# Reading a nanobody interface with a DUF7007 protein

The target is a DUF7007 domain-containing protein from Pseudomonadota, and the sequence here may be just one domain of it. Its site spans helices, strands and loops, mixing aromatic and aliphatic side chains with several acidic ones.

Target sequence: MRAINWGPTHSITELFSGCSVLDCSNHGGVIVSRETLHTHVYFEKLKLLDLSKFELESGDYAFEQDCDSSIVLALIPRDILKSHYDYCSTESGYKEFQNSCLDIIKNFNPEIYSAIFE

Starting nanobody (VHH) binder: EVQLVESGGGLVQPGGSLRLSCAASGFTIDDRDIIGWVRRAPGKGEELVARLNIRISATSYADSVKGRFTISADISKNTAYLQMNSLRVEDTAVYYCARSRSWLAYGPRSFDYWGQGTLVTVSS

Backbone model:
């Protein structure tokens, strides 16, 4: 388990219950509650993986903005993201976003990429 | 005064290459920045063609330019670049350099600092 150290929170965007995007003074990322990560249909592919390195002392999961957030954001459908992010308002913008996420996952979390995105 | 100034645009034949530069002044490009190259073709909206996350040196590209364009930055010169190879007529556009402090800057509306643009014309 690890403690979150992103500094004071400047904004929180709740994508859906138990899944929020945080923009903080020093960093940021995606926080997913333990219940949501283990039960939500979007994250079904993750439930058989060892995600302990992302787990906070609270039991929630933190996916830091640069290397890790792509893991969860790549699994969220366009219909959810387009409500919050203009670049997902078109199918081509969403596809480009997903391609970027997959490249980051492949580079920084290759075991997860191989297990559920390949 | 904060400025991004693009240079290197011009007229080129299909299959040719150009290198665009984006010099920053009034602020220093650092590892919290997302750098983007956005283009606007005649009669079309804005397209983010290349994106660079400075901290992790991660790049991403629109499908329309992937394999042909390369974004980079030289922090010591406070300058970003776009290398454009194998140019096509449909690459004709005004190209803008842009910067964001938002890690979710994946589209043109996410950028707060913009250059004036440089015209690239690809014509046979």
């Amino acid at each position: 388990m690890r403690a979150i150290n992103w500094g004071p929170t400047h904004s929180i965007t709740e994508l859906f219950s138990g899944c929020s995007v945080l923009d903080c003074s020093n960093h940021g990322g995606v926080i997913v509650s333990r219940e949501t990560l283990h039960t939500h249909v979007y994250f079904e592919k993750l439930k058989l993986l060892d995600l302990s390195k992302f787990e906070l002392e609270s039991g929630d999961y933190a996916f830091e903005q640069d290397c890790d957030s792509s893991i969860v954001l790549a699994l969220i459908p366009r219909d959810i993201l387009k409500s919050h992010y203009d670049y997902c308002s078109t199918e081509s913008g969403y596809k480009e976003f997903q391609n970027s996420c997959l490249d980051i996952i492949k580079n920084f979390n290759p075991e997860i990429y191989s297990a559920i995105f390949e | 005064e904060v400025q991004l100034v693009e240079s290197g645009g011009g007229l080129v034949q299909p299959g040719g290459s150009l290198r665009l530069s984006c010099a920053a002044s009034g602020f220093t490009i650092d590892d919290r920045d997302i750098i983007g190259w956005v283009r606007r073709a005649p009669g079309k909206g804005e397209e983010l063609v290349a994106r660079l996350n400075i901290r992790i040196s991660a790049t991403s590209y629109a499908d329309s330019v992937k394999g042909r364009f390369t974004i980079s930055a030289d922090i010591s010169k406070n300058t970003a670049y776009l290398q454009m190879n194998s140019l096509r007529v449909e690459d004709t556009a005004v190209y803008y350099c842009a910067r964001s402090r938002s890690w979710l800057a994946y589209g043109p509306r996410s950028f707060d600092y913009w250059g004036q643009g440089t015209l690239v014309t690809v014509s046979s």

All structures and binding effects described here are computed, and none is measured. Residues are numbered sequentially along each chain, without an antibody numbering scheme.

At the start, the binder's CDR3 loop sets W103 against target V21, G28, G29, Q65, S69 and L73, and L104 against target Y85. Binder Y106 meets target Y87, F97 and S100, while binder R109 forms a salt bridge with target D86. In CDR2, N53, R55 and I56 gather around target D66. Each variant is built on, and compared with, the best design so far, called the baseline.

## CDR3 aromatics and the neighbouring loops

What does Y106→M do to binding?

Prediction: It is predicted to diminish binding, so the baseline stays. The tyrosine lies against target Y87, F97 and S100, whereas the variant has no reliable pose. Methionine is hydrophobic but flexible, and may be a poor substitute for a flat ring beside two aromatic partners.

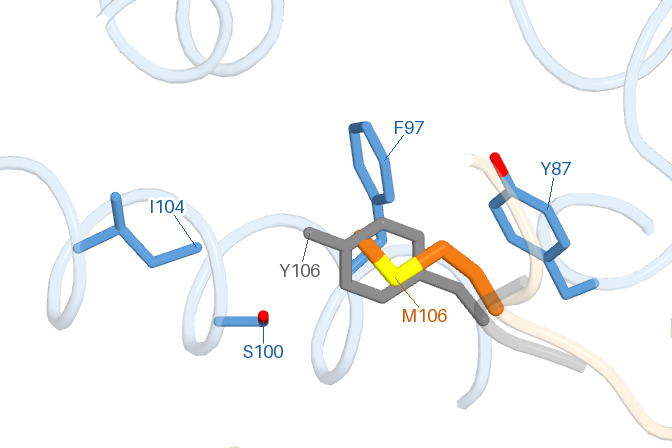
Y106→M near target Y87, F97 and S100, with the old side chain gray, the new one orange and target residues blue. Throughout, dashed lines are the polar contacts of just the one model drawn; only those that persist from model to model count as bonds in the text.

How does W103→F + Y106→I compare?

Prediction: Predicted affinity decreases sharply. Phenylalanine is smaller than tryptophan and has no side-chain donor for a hydrogen bond like the one W103 makes to target Q65. Isoleucine removes the ring at 106. The variant cannot be placed with confidence, and either change could be responsible.

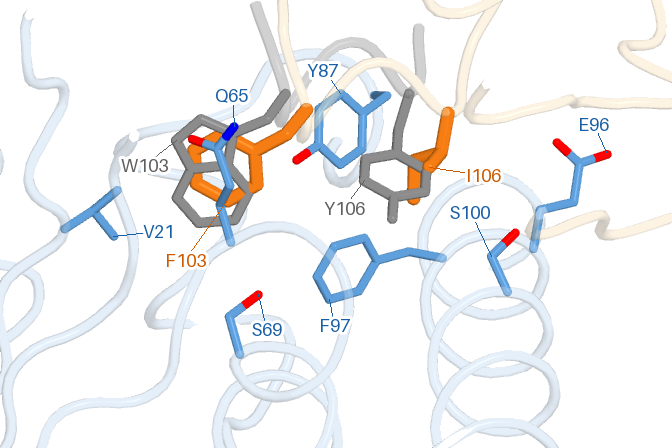
W103→F + Y106→I among target V21, Q65, S69, Y87 and F97.

What follows from R32→Q + Y106→R?

Prediction: The pair is predicted to diminish binding greatly. In the baseline, R32 of CDR1 hydrogen-bonds to the backbone of target S25. The variant shortens that side chain and puts a charge at 106, where a ring faces largely nonpolar surface. Both are plausible costs, but the new contacts are uncertain.

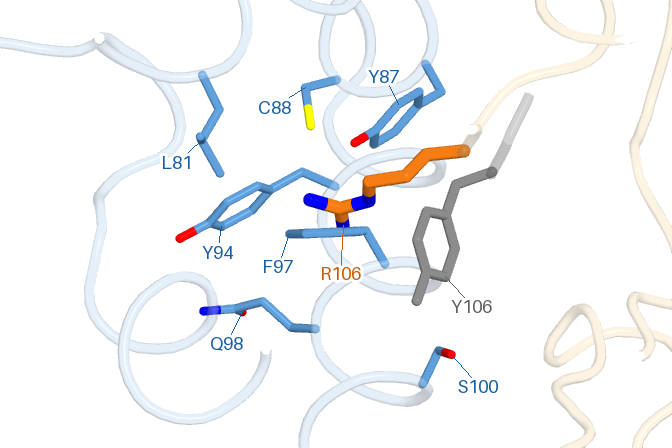
Y106→R, laid onto the baseline pose, near target Y87, Y94 and F97.

What about I56→L + Y106→F?

Prediction: There is a large decrease in predicted affinity. I56 of CDR2 rests on target D66 and F108. Leucine moves its branch point, while phenylalanine removes only the hydroxyl at 106. These are modest chemical differences, yet no dependable pose emerges to explain their effect.

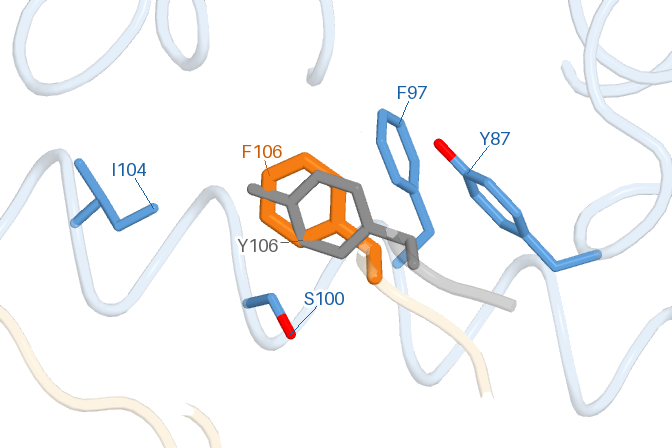
Y106→F beside target Y87, F97, S100 and I104.

How does Y106→K fare alone?

Prediction: Lysine is predicted to diminish binding severely. The variant's placement is unresolved, but a reasonable inference is that a charged amine near target Y87 and F97 would give up water without recovering the tyrosine's packing.

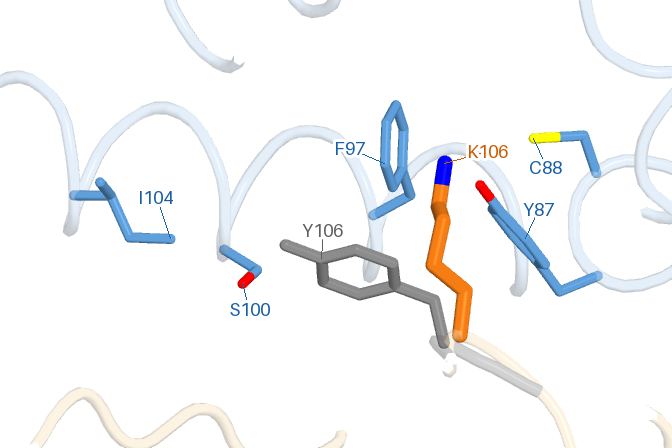
Y106→K, overlaid on the baseline pose, near target Y87, C88 and F97.

What is the effect of W103→Q + Y106→R?

Prediction: Predicted affinity decreases steeply. Two broad rings give way to flexible polar chains, and no convincing pose remains. Glutamine can hydrogen-bond, but probably cannot cover target V21 and L73 as tryptophan does. Its share of the loss cannot be separated from arginine's.

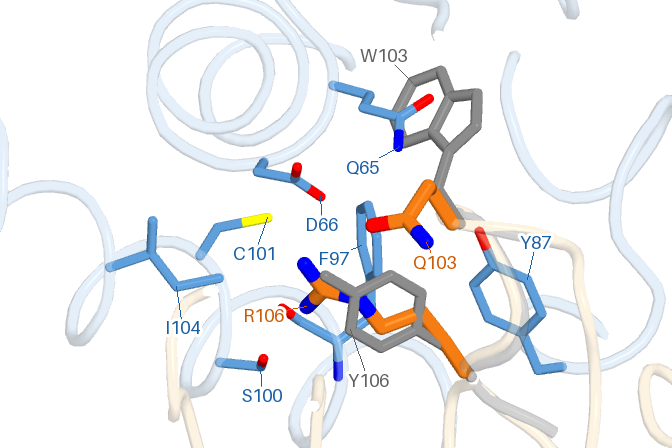
W103→Q + Y106→R, laid onto the baseline pose, with target Q65, D66, Y87 and F97.

Where does Y106→T lead?

Prediction: It is predicted to diminish binding greatly, and the starting design remains the baseline. Threonine retains a hydroxyl but is probably too short to span target Y87, F97 and S100. The pose is too uncertain to confirm this.

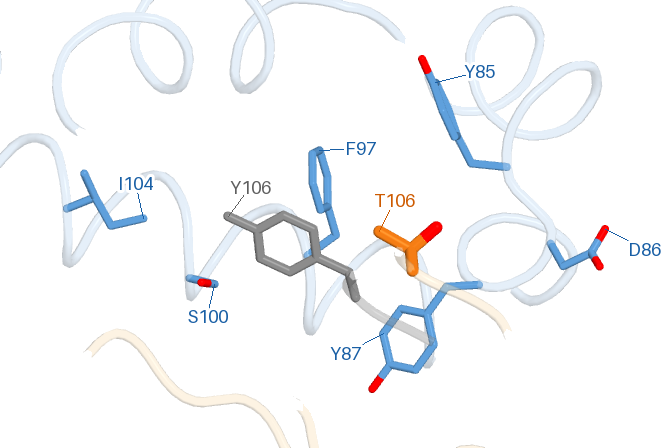
Y106→T near target Y85, Y87, F97 and S100.

## The target's helical face and the loop around D86

What happens with A58→Y + S102→N?

Prediction: The pair is predicted to boost binding, and both changes enter the baseline. Neither original residue has a steady target contact. Y58 in CDR2 now lies against target D103 and I104 and hydrogen-bonds to that aspartate, while N102 in CDR3 only grazes target D23. Elsewhere, binder L104 gains contact with target F97, and binder W103 loses its hydrogen bond to target Q65. The tyrosine has the more visible role, but the two changes are not tested separately.

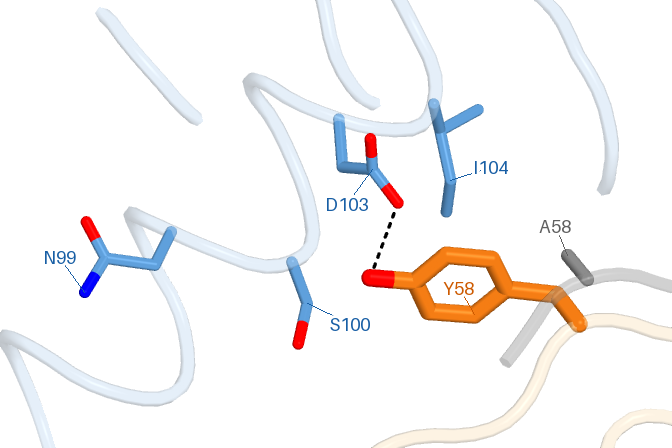
A58→Y beside target N99, S100, D103 and I104.

How does this baseline respond to Y106→F + R109→E?

Prediction: Predicted affinity decreases. F106 still meets target Y87 and F97, but E109 replaces the salt bridge to target D86 with two negative charges close together. Binder L104 also loses contact with target F97. Repulsion may contribute, as may the missing hydroxyl.

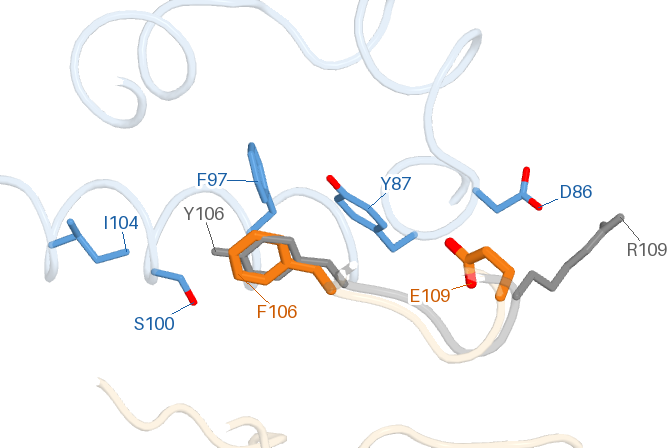
Y106→F + R109→E with target D86, Y87 and F97.

What does L104→F + Y106→L do?

Prediction: This variant is predicted to diminish binding markedly. In the baseline, L104 fits against target V21, Y85 and F97, sharing the last with binder Y106. Adding a ring at 104 and removing one at 106 keeps both positions hydrophobic yet leaves no trustworthy pose, which suggests that shape matters here.

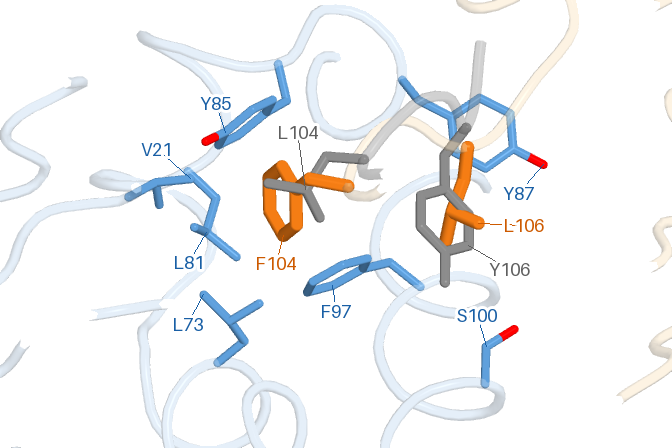
L104→F + Y106→L among target V21, Y85, Y87 and F97.

What is expected of R109→N?

Prediction: Predicted affinity is essentially unchanged, and the baseline keeps arginine. Asparagine trades the salt bridge with target D86 for a hydrogen bond to the same residue. A neutral polar partner appears to serve this carboxylate about as well as a positive one.

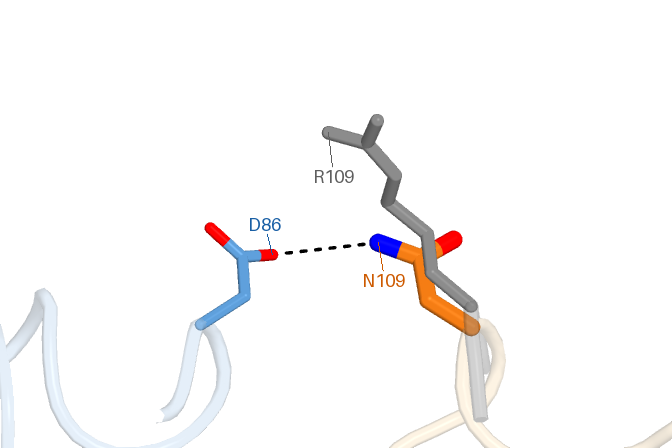
R109→N beside target D86.

How does N102→I + G107→Q fare?

Prediction: The changes are predicted to diminish binding. I102 loses the faint contact with target D23, and Q107 merely brushes target Y87, as glycine does. These small differences explain little. Losing glycine's backbone freedom or asparagine's polarity might disturb CDR3.

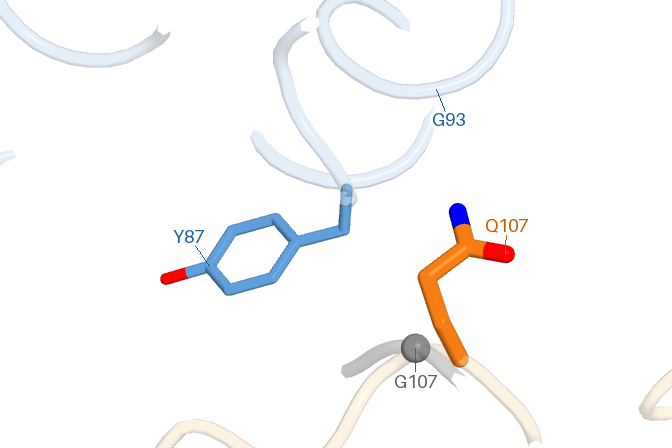
G107→Q near target Y87 and G93.

What comes of R32→N + L104→F?

Prediction: Predicted affinity decreases greatly. Binder R32 only skims target S25 and N26 in this baseline, whereas L104 is seated against target V21, Y85 and F97. Both variants containing F104 lack a reliable pose, which is consistent with crowding by the ring, though each carries a second change.

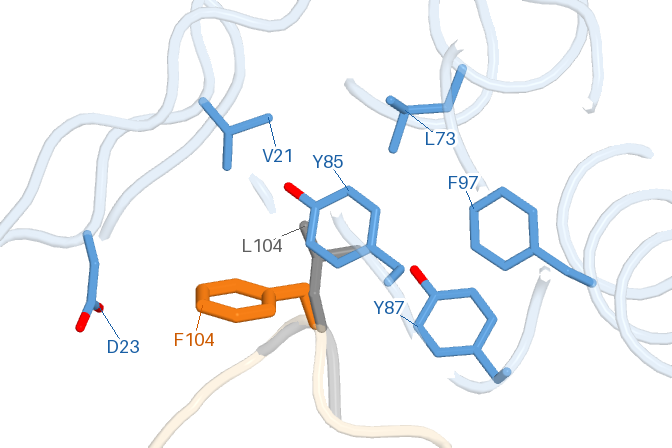
L104→F among target V21, L73, Y85 and F97.

## CDR2 and CDR3 across the site

What results from I56→V + G107→R?

Prediction: Together they are predicted to diminish binding. V56 keeps isoleucine's partners, target D66 and F108. R107 hydrogen-bonds to the backbone of target D86 and leans on target Y87, which binder L104 now also reaches. The added contacts do not account for the outcome, and might be outweighed by valine's smaller surface or by strain from replacing glycine.

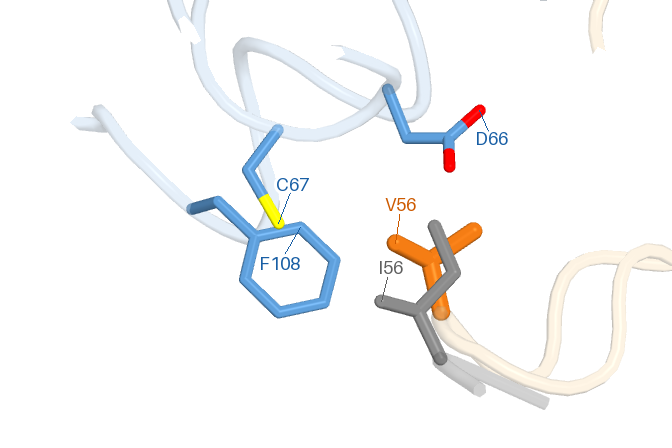
I56→V beside target D66, C67 and F108.

What does Y58→M do?

Prediction: Predicted affinity increases greatly, and M58 joins the baseline. Methionine gives up the hydrogen bond to target D103 but keeps the packing against target D103 and I104, extending it to target N107 and F108. Its flexible, nonpolar chain probably follows this helical surface better than a rigid ring can.

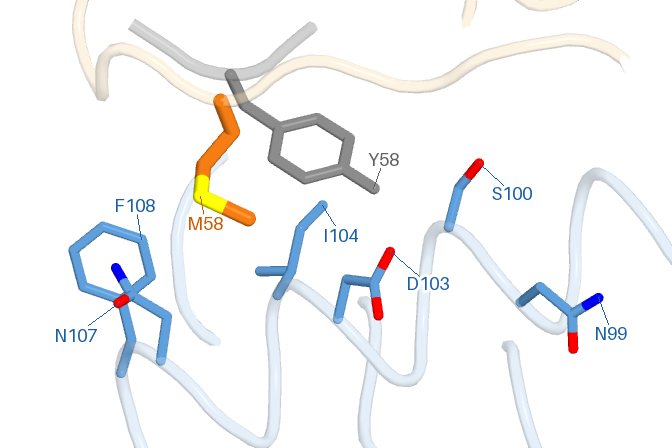
Y58→M with target D103, I104, N107 and F108.

How does Y106→F behave on its own?

Prediction: It is predicted to diminish binding. The ring still contacts target Y87, F97 and S100, but binder L104 loses its packing against target F97. No hydrogen bond to the target is identified for the tyrosine hydroxyl, so its benefit may be indirect, perhaps through positioning CDR3.

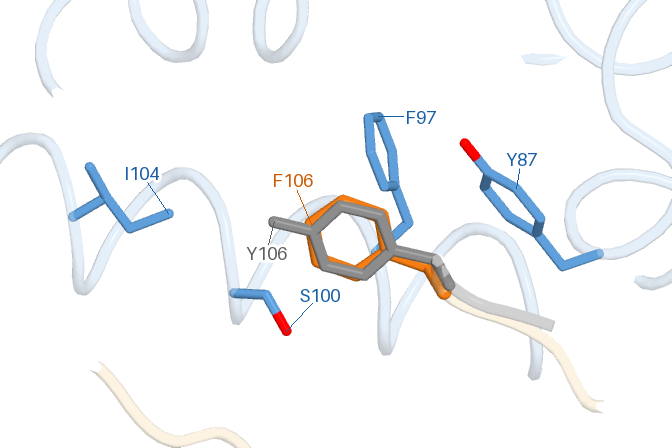
Y106→F near target Y87, F97, S100 and I104.

What follows from M58→G?

Prediction: Predicted affinity decreases. Glycine makes only glancing contact with target I104 and F108, giving up methionine's broad packing. Binder R55 and I56 gain contacts with target H27 and C67, respectively, but binder L104 loses target V21 and F97. Near target E96, the framework loses a backbone hydrogen bond from D63 and brings the like-charged E47 close. The side chain at 58 may therefore help seat the whole nanobody.

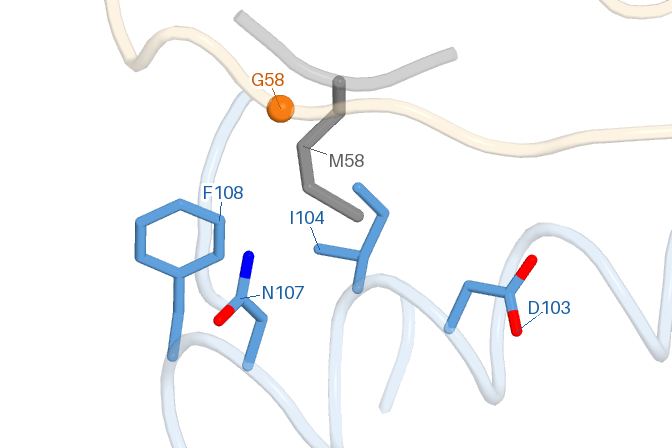
M58→G beside target D103, I104, N107 and F108.

How does Y106→P + R109→E compare?

Prediction: The pair is predicted to diminish binding sharply. P106 retains target Y87 and F97 but loses S100, and E109 gives up the salt bridge to target D86, scarcely reaching Y87. Binder L104 loses target F97, and binder D63 loses both its backbone hydrogen bond and its like-charge approach to target E96. New packing by binder R55 and A105 apparently cannot compensate. Proline's backbone constraint and the charge reversal could both matter.

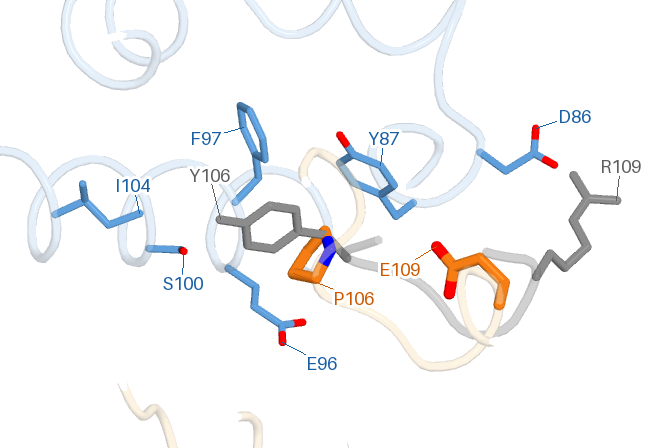
Y106→P + R109→E with target D86, Y87, F97 and S100.

## The whole interface

The best design carries A58→M + S102→N relative to the start, with methionine arriving by way of tyrosine. Its predicted affinity is far higher than the starting design's, and its interface is modelled with confidence.

Final sequence: EVQLVESGGGLVQPGGSLRLSCAASGFTIDDRDIIGWVRRAPGKGEELVARLNIRISMTSYADSVKGRFTISADISKNTAYLQMNSLRVEDTAVYYCARSRNWLAYGPRSFDYWGQGTLVTVSS

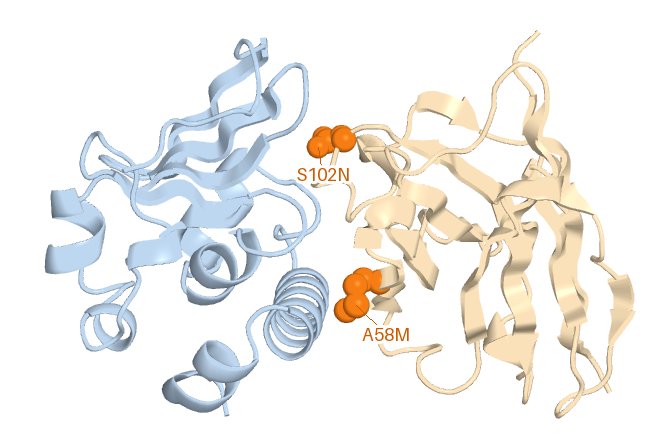
The final complex, with the target pale blue, the binder pale orange and the side chains that differ from the start as orange spheres.

In CDR2, the predictions favor a flexible hydrophobic side chain at 58, lying along target D103, I104, N107 and F108. Methionine there outperforms both tyrosine and glycine. Binder I56 supplies nearby packing, while N53 and R55 offer polar partners to target D66 and S60 hydrogen-bonds to target S100, although those three polar positions are never varied.

In CDR3, the predictions favor tyrosine at 106, with both ring and hydroxyl, against target Y87, F97 and S100. They also support keeping the broad W103, the aliphatic L104 and the small G107, though that evidence, as for I56 and N102, comes only from paired changes. At 109, either arginine or asparagine suits target D86.

The clearest thing to avoid is replacing Y106, whether with a charged, small polar or other hydrophobic residue. More tentatively, the predictions discourage shrinking W103, putting a ring at 104, or placing an acid at 109 opposite target D86.